# Changes to a minibinder against spermidine synthase/S-adenosylmethionine decarboxylase

The target is spermidine synthase/S-adenosylmethionine decarboxylase from Bacteroidales, possibly just one domain of it.

Target sequence: MAKEILIDFFNCDTLVIDNLEALKKITKLIVEEINSKIVEETWHVFQPVGITYVAVIAKSHVTIHTWPEKKAAAVDIFSCEDSIPDNFIERIQSEFHAESHKKQIVIRYI

Starting binder sequence: MTFREFLQNQKAKIYEALLNPDLSVEEVLRVLAEVGEEVEKEYKIELKEAKARAGEPGGERELREVLTAHGTFKNIHERHLKNFIARQ

Folding the sequences together gives this model.
């Protein structure tokens, strides 16, 4: 079974979430943590504010959407793996310098 | 207040200006210029203090963090300014 991990991060560091290179670094760390690799990537820097970053990984994806004006980021991880590394979300939270997160895990019956 | 916290507060001013439909072009440009000036003034102070502590335990990391945060802010600030001007 595949799952989607939907994580909202709050009170993020805007030097991170308004910074495309930082989002690329965080995405690389996420992908390495789930033992995958990035196949393709794309992004859009919205005007006046906000970034969307999308990475295609082996038969899946990672996306990041940011709202620097709200100090918020949304991370979506589609994973074919059954296990999530211990403290995985907390390490991502640390990279955003976020104060808190909320998560949902959605099972895909594929 | 840490230098990163100072920079967060300055970026909040940028976002408020860019998202306010009631500001004129000149008003937005003034906010962006004022933020840039305030950051450079504070950076000079923070850099001098970090250099003075660089020989102490943890001092090199503190100096690197000040340099990196400032460089990151400059890149983001310049992007917002350039993109705002291009949209006019």
């Amino acid at each position: 079974m595949a799952k989607e991990i939907l994580i909202d991060f709050f009170n993020c560091d805007t030097l991170v979430i308004d910074n495309l290179e930082a989002l690329k670094k965080i995405t690389k760390l996420i992908v390495e943590e789930i033992n995958s690799k990035i196949v393709e990537e794309t992004w859009h820097v919205f005007q006046p504010v906000g970034i969307t970053y999308v990475a295609v990984i082996a038969k899946s994806h990672v996306t990041i959407h940011t709202w620097p004006e709200k100090k918020a980021a949304a991370v979506d991880i589609f994973s074919c793996e059954d296990s999530i590394p211990d403290n995985f979300i907390e390490r991502i939270q640390s990279e955003f310098h976020a104060e808190s997160h909320k998560k949902q895990i959605v099972i895909r019956y594929i | 207040m840490t230098f990163r916290e100072f920079l967060q507060n300055q970026k909040a001013k940028i976002y408020e200006a860019l998202l306010n439909p009631d500001l004129s072009v000149e008003e937005v440009l003034r906010v962006l210029a004022e933020v840039g000036e305030e950051v450079e003034k504070e950076y000079k102070i923070e850099l001098k203090e970090a250099k003075a502590r660089a020989g102490e335990p943890g001092g090199e990391r503190e100096l690197r963090e000040v340099l990196t945060a400032h460089g990151t802010f400059k890149n983001i600030h310049e992007r917002h300014l350039k993109n705002f001007i291009a949209r006019q």

All structures and binding effects here are computed rather than measured, and they could be mistaken.

1. With leucine in place of Tyr15 and tryptophan in place of Ile76, the predicted call is far worse. In the binder's first helix, Tyr15 lies against the target's Thr14, Asp18, Val49, Pro68 and Glu69 and hydrogen-bonds to Asp18. Ile76, in the third helix, meets target Leu15 and Asp18. The variant cannot be placed reliably on the target. Leucine lacks the ring and hydroxyl, and tryptophan may be too bulky, so either could be responsible.

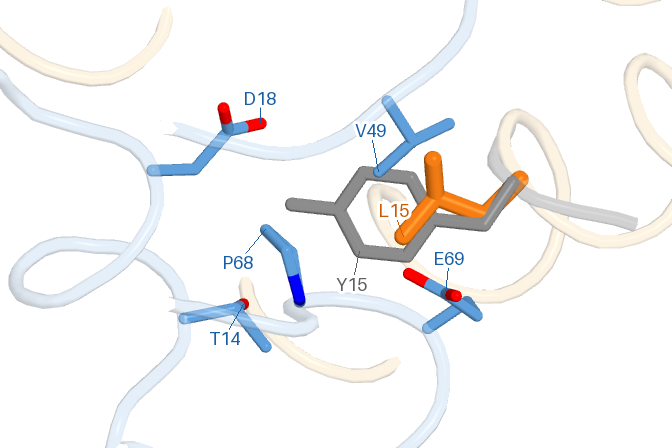
Leucine in place of Tyr15, laid onto the earlier pose by target Thr14, Asp18, Val49, Pro68 and Glu69, with the old side chain gray, the new one orange and the target blue. Dashes in these pictures mark polar contacts in a single prediction; the text goes by what most predictions agree on, which may be fewer bonds.

2. This variant has aspartate in place of Asn83, and the computed verdict is stabilizing for binding. Asn83, in the third helix, rests against Gln47 in a target loop. Aspartate keeps that contact and adds a hydrogen bond, plausibly because a carboxylate is a good acceptor for the glutamine amide. Elsewhere, binder Leu18 gains contact with target Val49, and binder Leu7 loses target Leu15. This becomes the parent sequence.

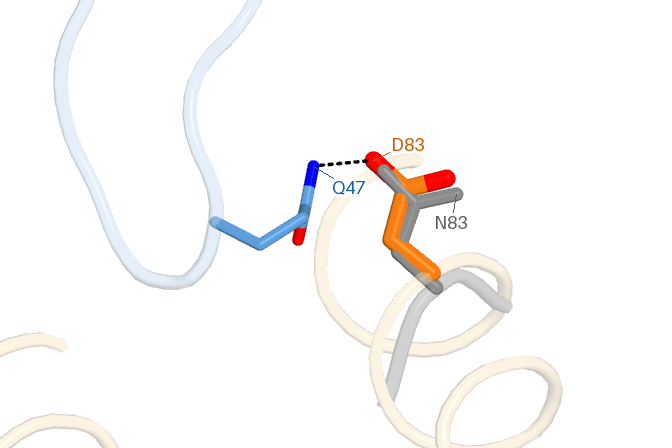
Aspartate in place of Asn83, beside target Gln47.

3. Valine in place of Ala69 leaves the binder's predicted hold neither tighter nor looser. Alanine, in the third helix, only grazes target Leu15, whereas valine sits against it. The extra nonpolar contact apparently adds little, and the change is not kept.

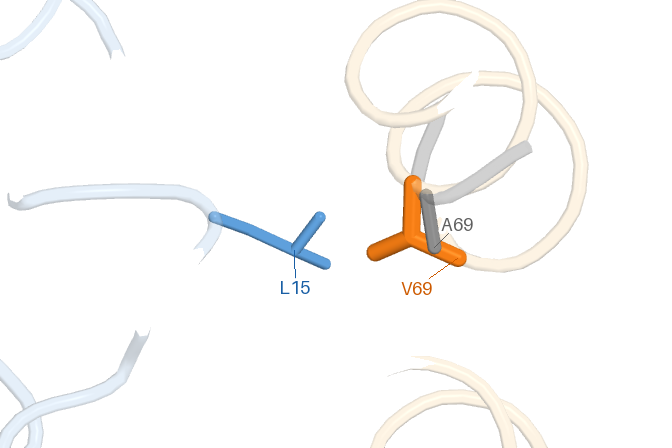
Valine in place of Ala69, beside target Leu15.

4. The expected consequence of aspartate in place of Glu16 and valine in place of Thr72 is weakened binding. Neither acid at position 16 makes a lasting target contact. Valine touches target Leu15 as threonine does, and binder Arg4 now reaches that leucine too. The contacts do not explain the loss, though aspartate's poorer helix propensity might unsettle the first helix.

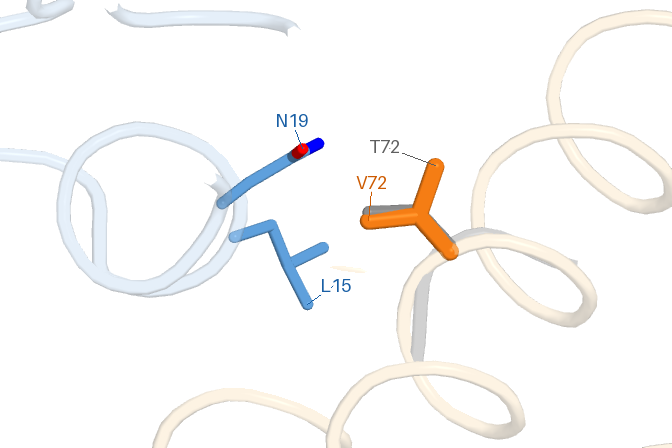
Valine in place of Thr72, with target Leu15 and Asn19.

5. Aspartate in place of Arg4 and valine in place of Lys11 bring predicted binding up from the parent sequence. In the first helix, Arg4's salt bridge to target Asp13 gives way to like charges close together. Lys11 pairs with target Asp18 and lies along Thr14 and Leu15, while valine only brushes the latter two. Binder Leu7 regains target Leu15, but binder Gln8 loses a hydrogen bond to Thr14, Leu18 leaves Val49, and Phe73 eases off target Leu15. These contacts do not readily explain a gain, and neither change can be credited alone. Both are carried into the new parent sequence.

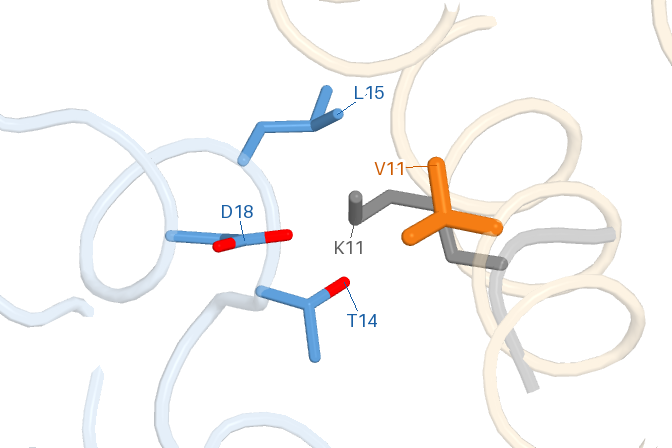
Valine in place of Lys11, with target Thr14, Leu15 and Asp18.

6. For glutamine in place of Glu42 and valine in place of Thr72, the predicted call is no difference. Position 42, in the second helix, stays off the target, and Val72 preserves the contact with target Leu15. This points toward Asp16 as the trouble in variant 4, although the parent sequence has since changed. Neither change is kept.

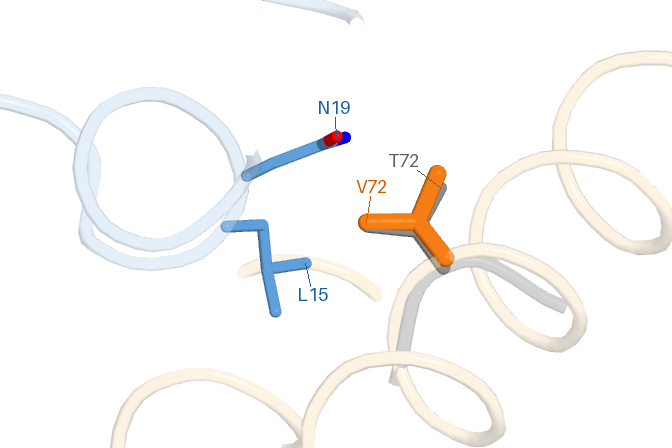
Valine in place of Thr72, near target Leu15 and Asn19.

7. The next variant has leucine in place of Gly36, and the modelled verdict is neutral for binding. Neither residue engages the target from this spot in the second helix. Leucine generally suits a helix better, but no benefit shows, and glycine stays.

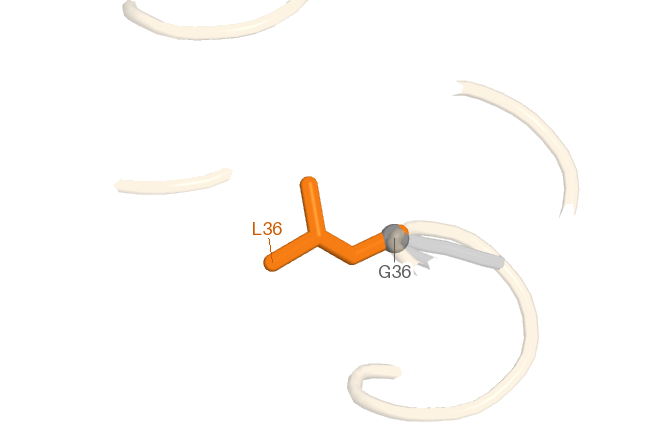
Leucine in place of Gly36, with no target residue near enough to draw.

8. Alanine in place of Leu7 and tyrosine in place of Gln8 make the predicted hold far looser. In the parent sequence, Leu7 sits against target Leu15, while Gln8 lies on Asp13 and hydrogen-bonds to the Thr14 backbone. The variant has no dependable bound arrangement. Alanine may leave a hydrophobic gap, and tyrosine may be unable to fit where the amide does, but their effects cannot be separated.

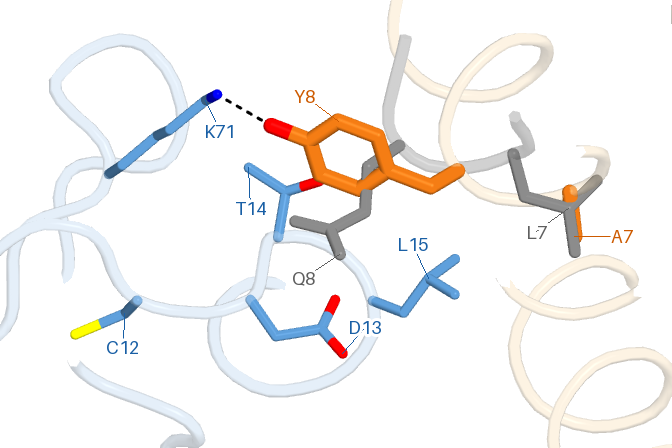
Tyrosine in place of Gln8 and alanine in place of Leu7, with target Cys12, Asp13, Thr14, Leu15 and Lys71.

9. The computed consequence of glycine in place of Arg87 is preserved binding. At the end of the third helix, arginine hydrogen-bonds to target Gln47 and leans on Gln47 and Pro48. Glycine gives all this up, which suggests that these peripheral contacts are dispensable. The parent sequence keeps arginine.

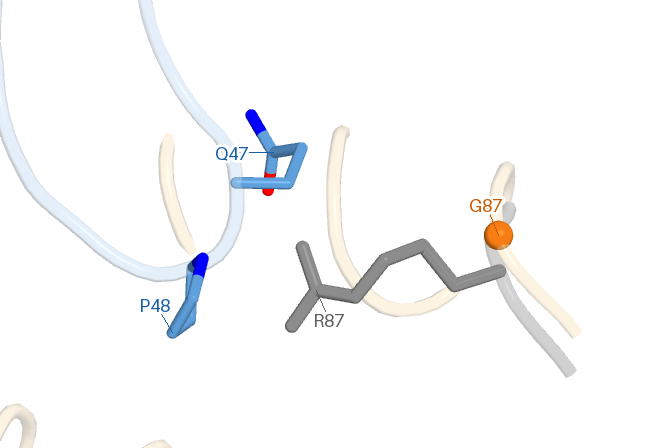
Glycine in place of Arg87, with target Gln47 and Pro48.

10. With leucine in place of Phe73 and aspartate in place of Arg87, predicted binding is far down, and the binder settles in a different pose. Leucine only skims target Leu15, as phenylalanine does, and Asp87 loses Gln47 and Pro48. Since glycine is tolerated at 87, those lost contacts are an unlikely cause. The new negative charge near binder Asp83, or poorer support within the binder from Leu73, could be to blame.

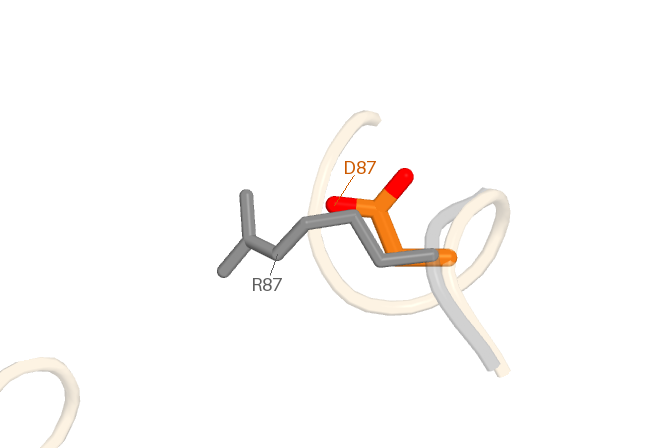
Aspartate in place of Arg87, with the old binder laid onto the new pose and no target residue near enough to draw.

11. Phenylalanine in place of Arg79 draws a predicted call of far worse. From the third helix, arginine forms a salt bridge with target Asp18, hydrogen-bonds to its backbone and touches Val45 on a target strand. Phenylalanine keeps only Val45, and binder Leu19 also loses target Val49. As this is a lone change, the polar grip on Asp18 is very likely what the position needs.

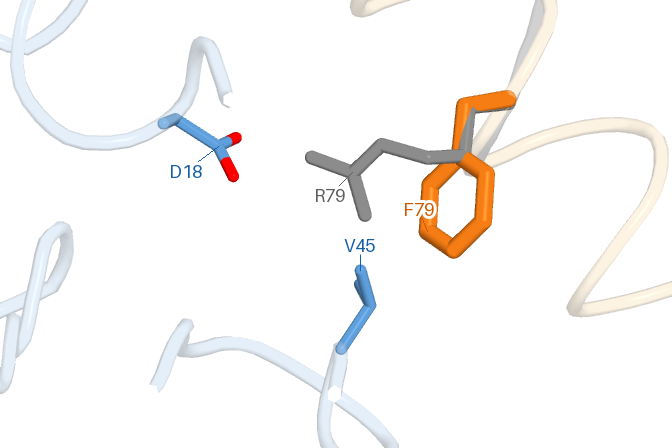
Phenylalanine in place of Arg79, with target Asp18 and Val45.

12. This variant carries serine in place of both Gln8 and Leu19, and the computed verdict is strongly destabilizing for binding. Ser8 still hydrogen-bonds to target Thr14 but no longer covers Asp13. Leu19 nestles against target Pro48, Val49 and Glu69, whereas serine hardly reaches Pro48, and binder Arg87 loses that proline too. Uncovering this largely nonpolar patch is a plausible cause, though Ser8 may share the blame.

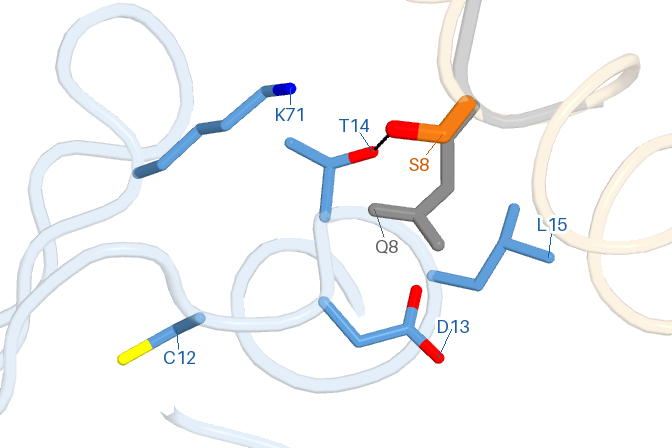
Serine in place of Gln8, with target Cys12, Asp13, Thr14, Leu15 and Lys71.

13. Arginine in place of Tyr15 makes the expected hold far looser, and no convincing complex emerges. Arginine could in principle pair with target Asp18 or Glu69, but a flexible, charged chain probably cannot replace a ring seated against Thr14, Val49 and Pro68. With variant 1, this suggests that the site wants both tyrosine's shape and its hydrogen bond.

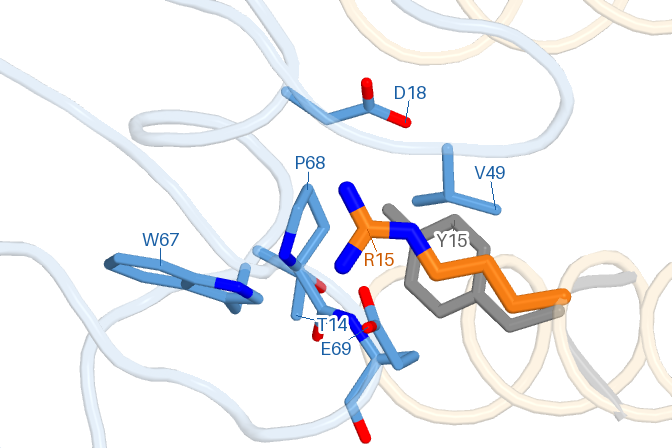
Arginine in place of Tyr15, laid onto the earlier pose by target Thr14, Asp18, Val49, Trp67, Pro68 and Glu69.

14. The predicted consequence of lysine in place of Val11 and glutamate in place of Asp83 is greatly weakened binding. Val11 lightly touches target Thr14 and Leu15, and Asp83 hydrogen-bonds to Gln47, but the variant's position is too uncertain to trace new contacts. Lys11 is accommodated in the starting design, so it may clash with the present background, or glutamate may be too long for Gln47.

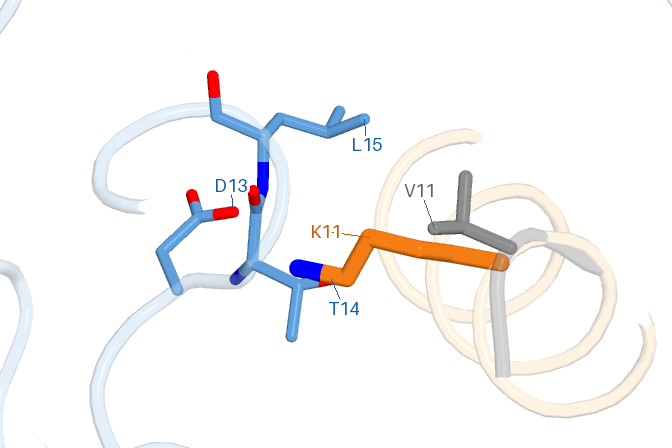
Lysine in place of Val11, laid onto the earlier pose by target Asp13, Thr14 and Leu15.

15. Glutamine in place of Glu42, now alone, leaves predicted binding flat against the parent sequence. Neither side chain engages the target. This implies that Val72 is also close to neutral in variant 6. Glu42 stays.

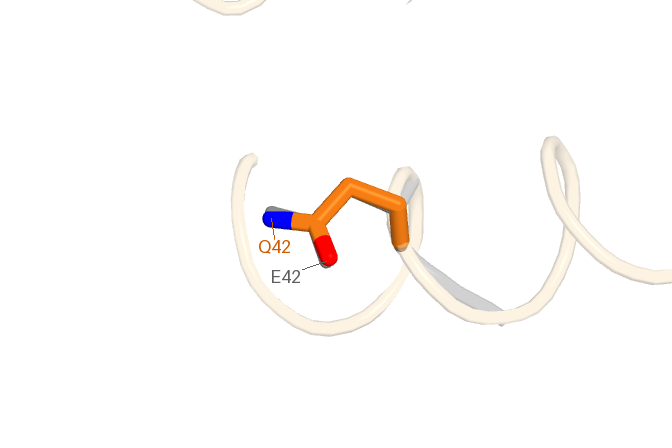
Glutamine in place of Glu42, with no target residue near enough to draw.

16. For phenylalanine in place of Leu7, the modelled call is far worse. Both residues contact target Leu15, so the contacts alone do not explain the drop. The larger, rigid ring may crowd the first helix out of its best seating.

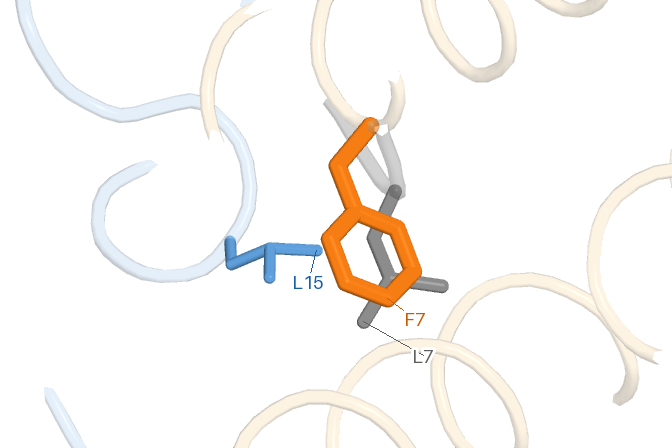
Phenylalanine in place of Leu7, beside target Leu15.

17. Here the variant has asparagine in place of Asp83 and glutamate in place of Ala86, and the predicted verdict is neutral for binding. Asn83 touches target Gln47 without the hydrogen bond, position 86 stays off the target, and binder Thr72 picks up target Asn19. Either aspartate matters less in this background than in variant 2, or Glu86 compensates, perhaps by supplying a nearby negative charge. The parent sequence stands.

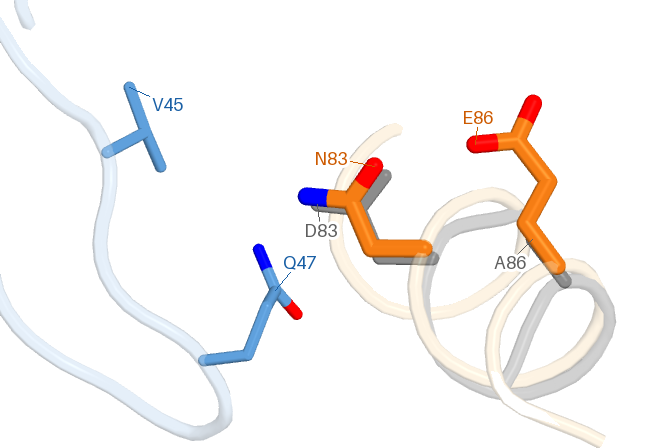
Asparagine in place of Asp83 and glutamate in place of Ala86, with target Val45 and Gln47.

18. Lysine in place of His80 loosens the computed hold. Histidine, in the third helix, hydrogen-bonds to target Asp18. Lysine makes a salt bridge there and a hydrogen bond to the Pro48 backbone, but binder Arg79 loses target Val45. The compact ring may simply fit better than a second long cation next to Arg79.

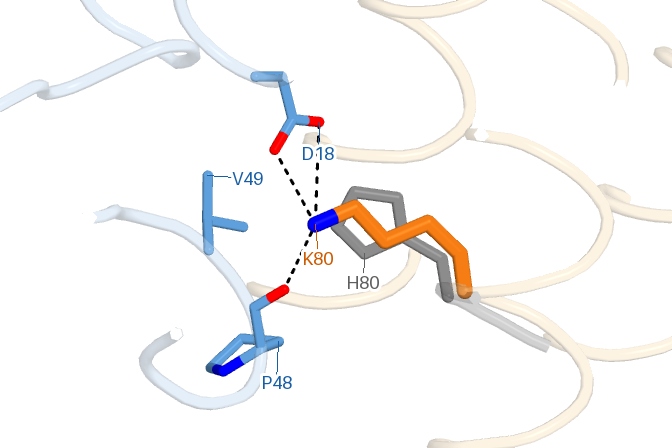
Lysine in place of His80, with target Asp18, Pro48 and Val49.

19. The expected consequence of tyrosine in place of Phe73 is preserved binding. Both rings only graze target Leu15, and the hydroxyl finds no target partner. The change is not kept.

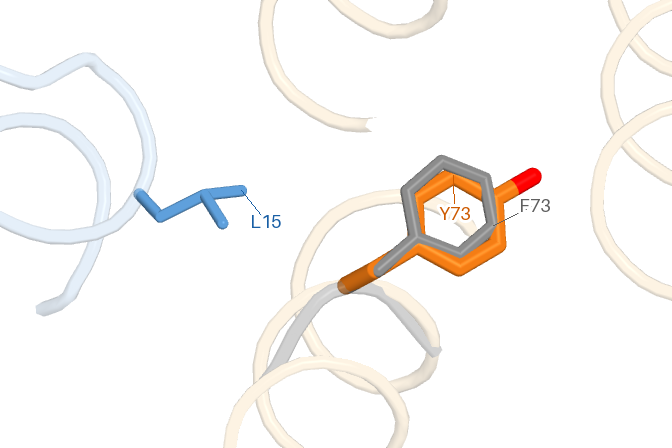
Tyrosine in place of Phe73, beside target Leu15.

The best design is variant 5, with aspartate in place of Arg4, valine in place of Lys11 and aspartate in place of Asn83. It is predicted to bind far better than the start, with a confidently modelled interface.

Final binder sequence: MTFDEFLQNQVAKIYEALLNPDLSVEEVLRVLAEVGEEVEKEYKIELKEAKARAGEPGGERELREVLTAHGTFKNIHERHLKDFIARQ

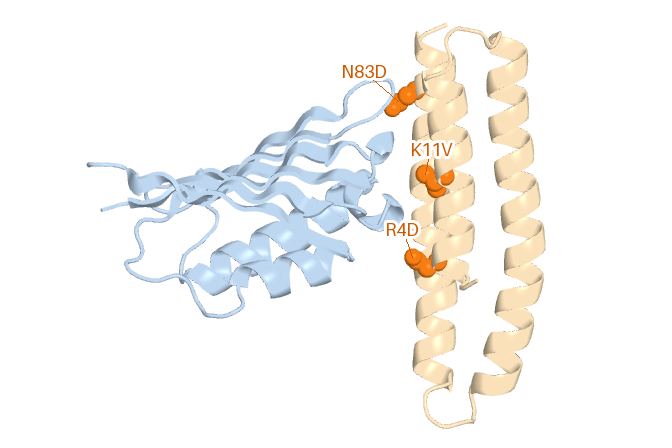
The final complex, with the target pale blue, the binder pale orange and the side chains that differ from the start as orange spheres.

The predictions favor a binder whose first and third helices converge on target Asp18, offering it tyrosine at 15, arginine at 79 and histidine at 80. Around target Leu15 they favor medium-sized side chains: leucine at 7, threonine or valine at 72, and isoleucine at 76. Binder Leu19 covers the Pro48 and Val49 loop, and Gln8 bonds to the Thr14 backbone, although these two and Ile76 are only tested alongside other changes. Aspartate at 83 suits target Gln47, with an advantage that may depend on context, and Asp4 and Val11 are favored as a pair. Binder positions 36, 42, 69 and 87 each tolerate at least one alternative, as does 73 if the ring is kept.

The predictions argue against replacing Tyr15, putting an aromatic ring at 7 or 79, or using lysine at 80. They also caution against counting on salt bridges, since variant 5 gains while giving them up and variant 18 loses while adding one.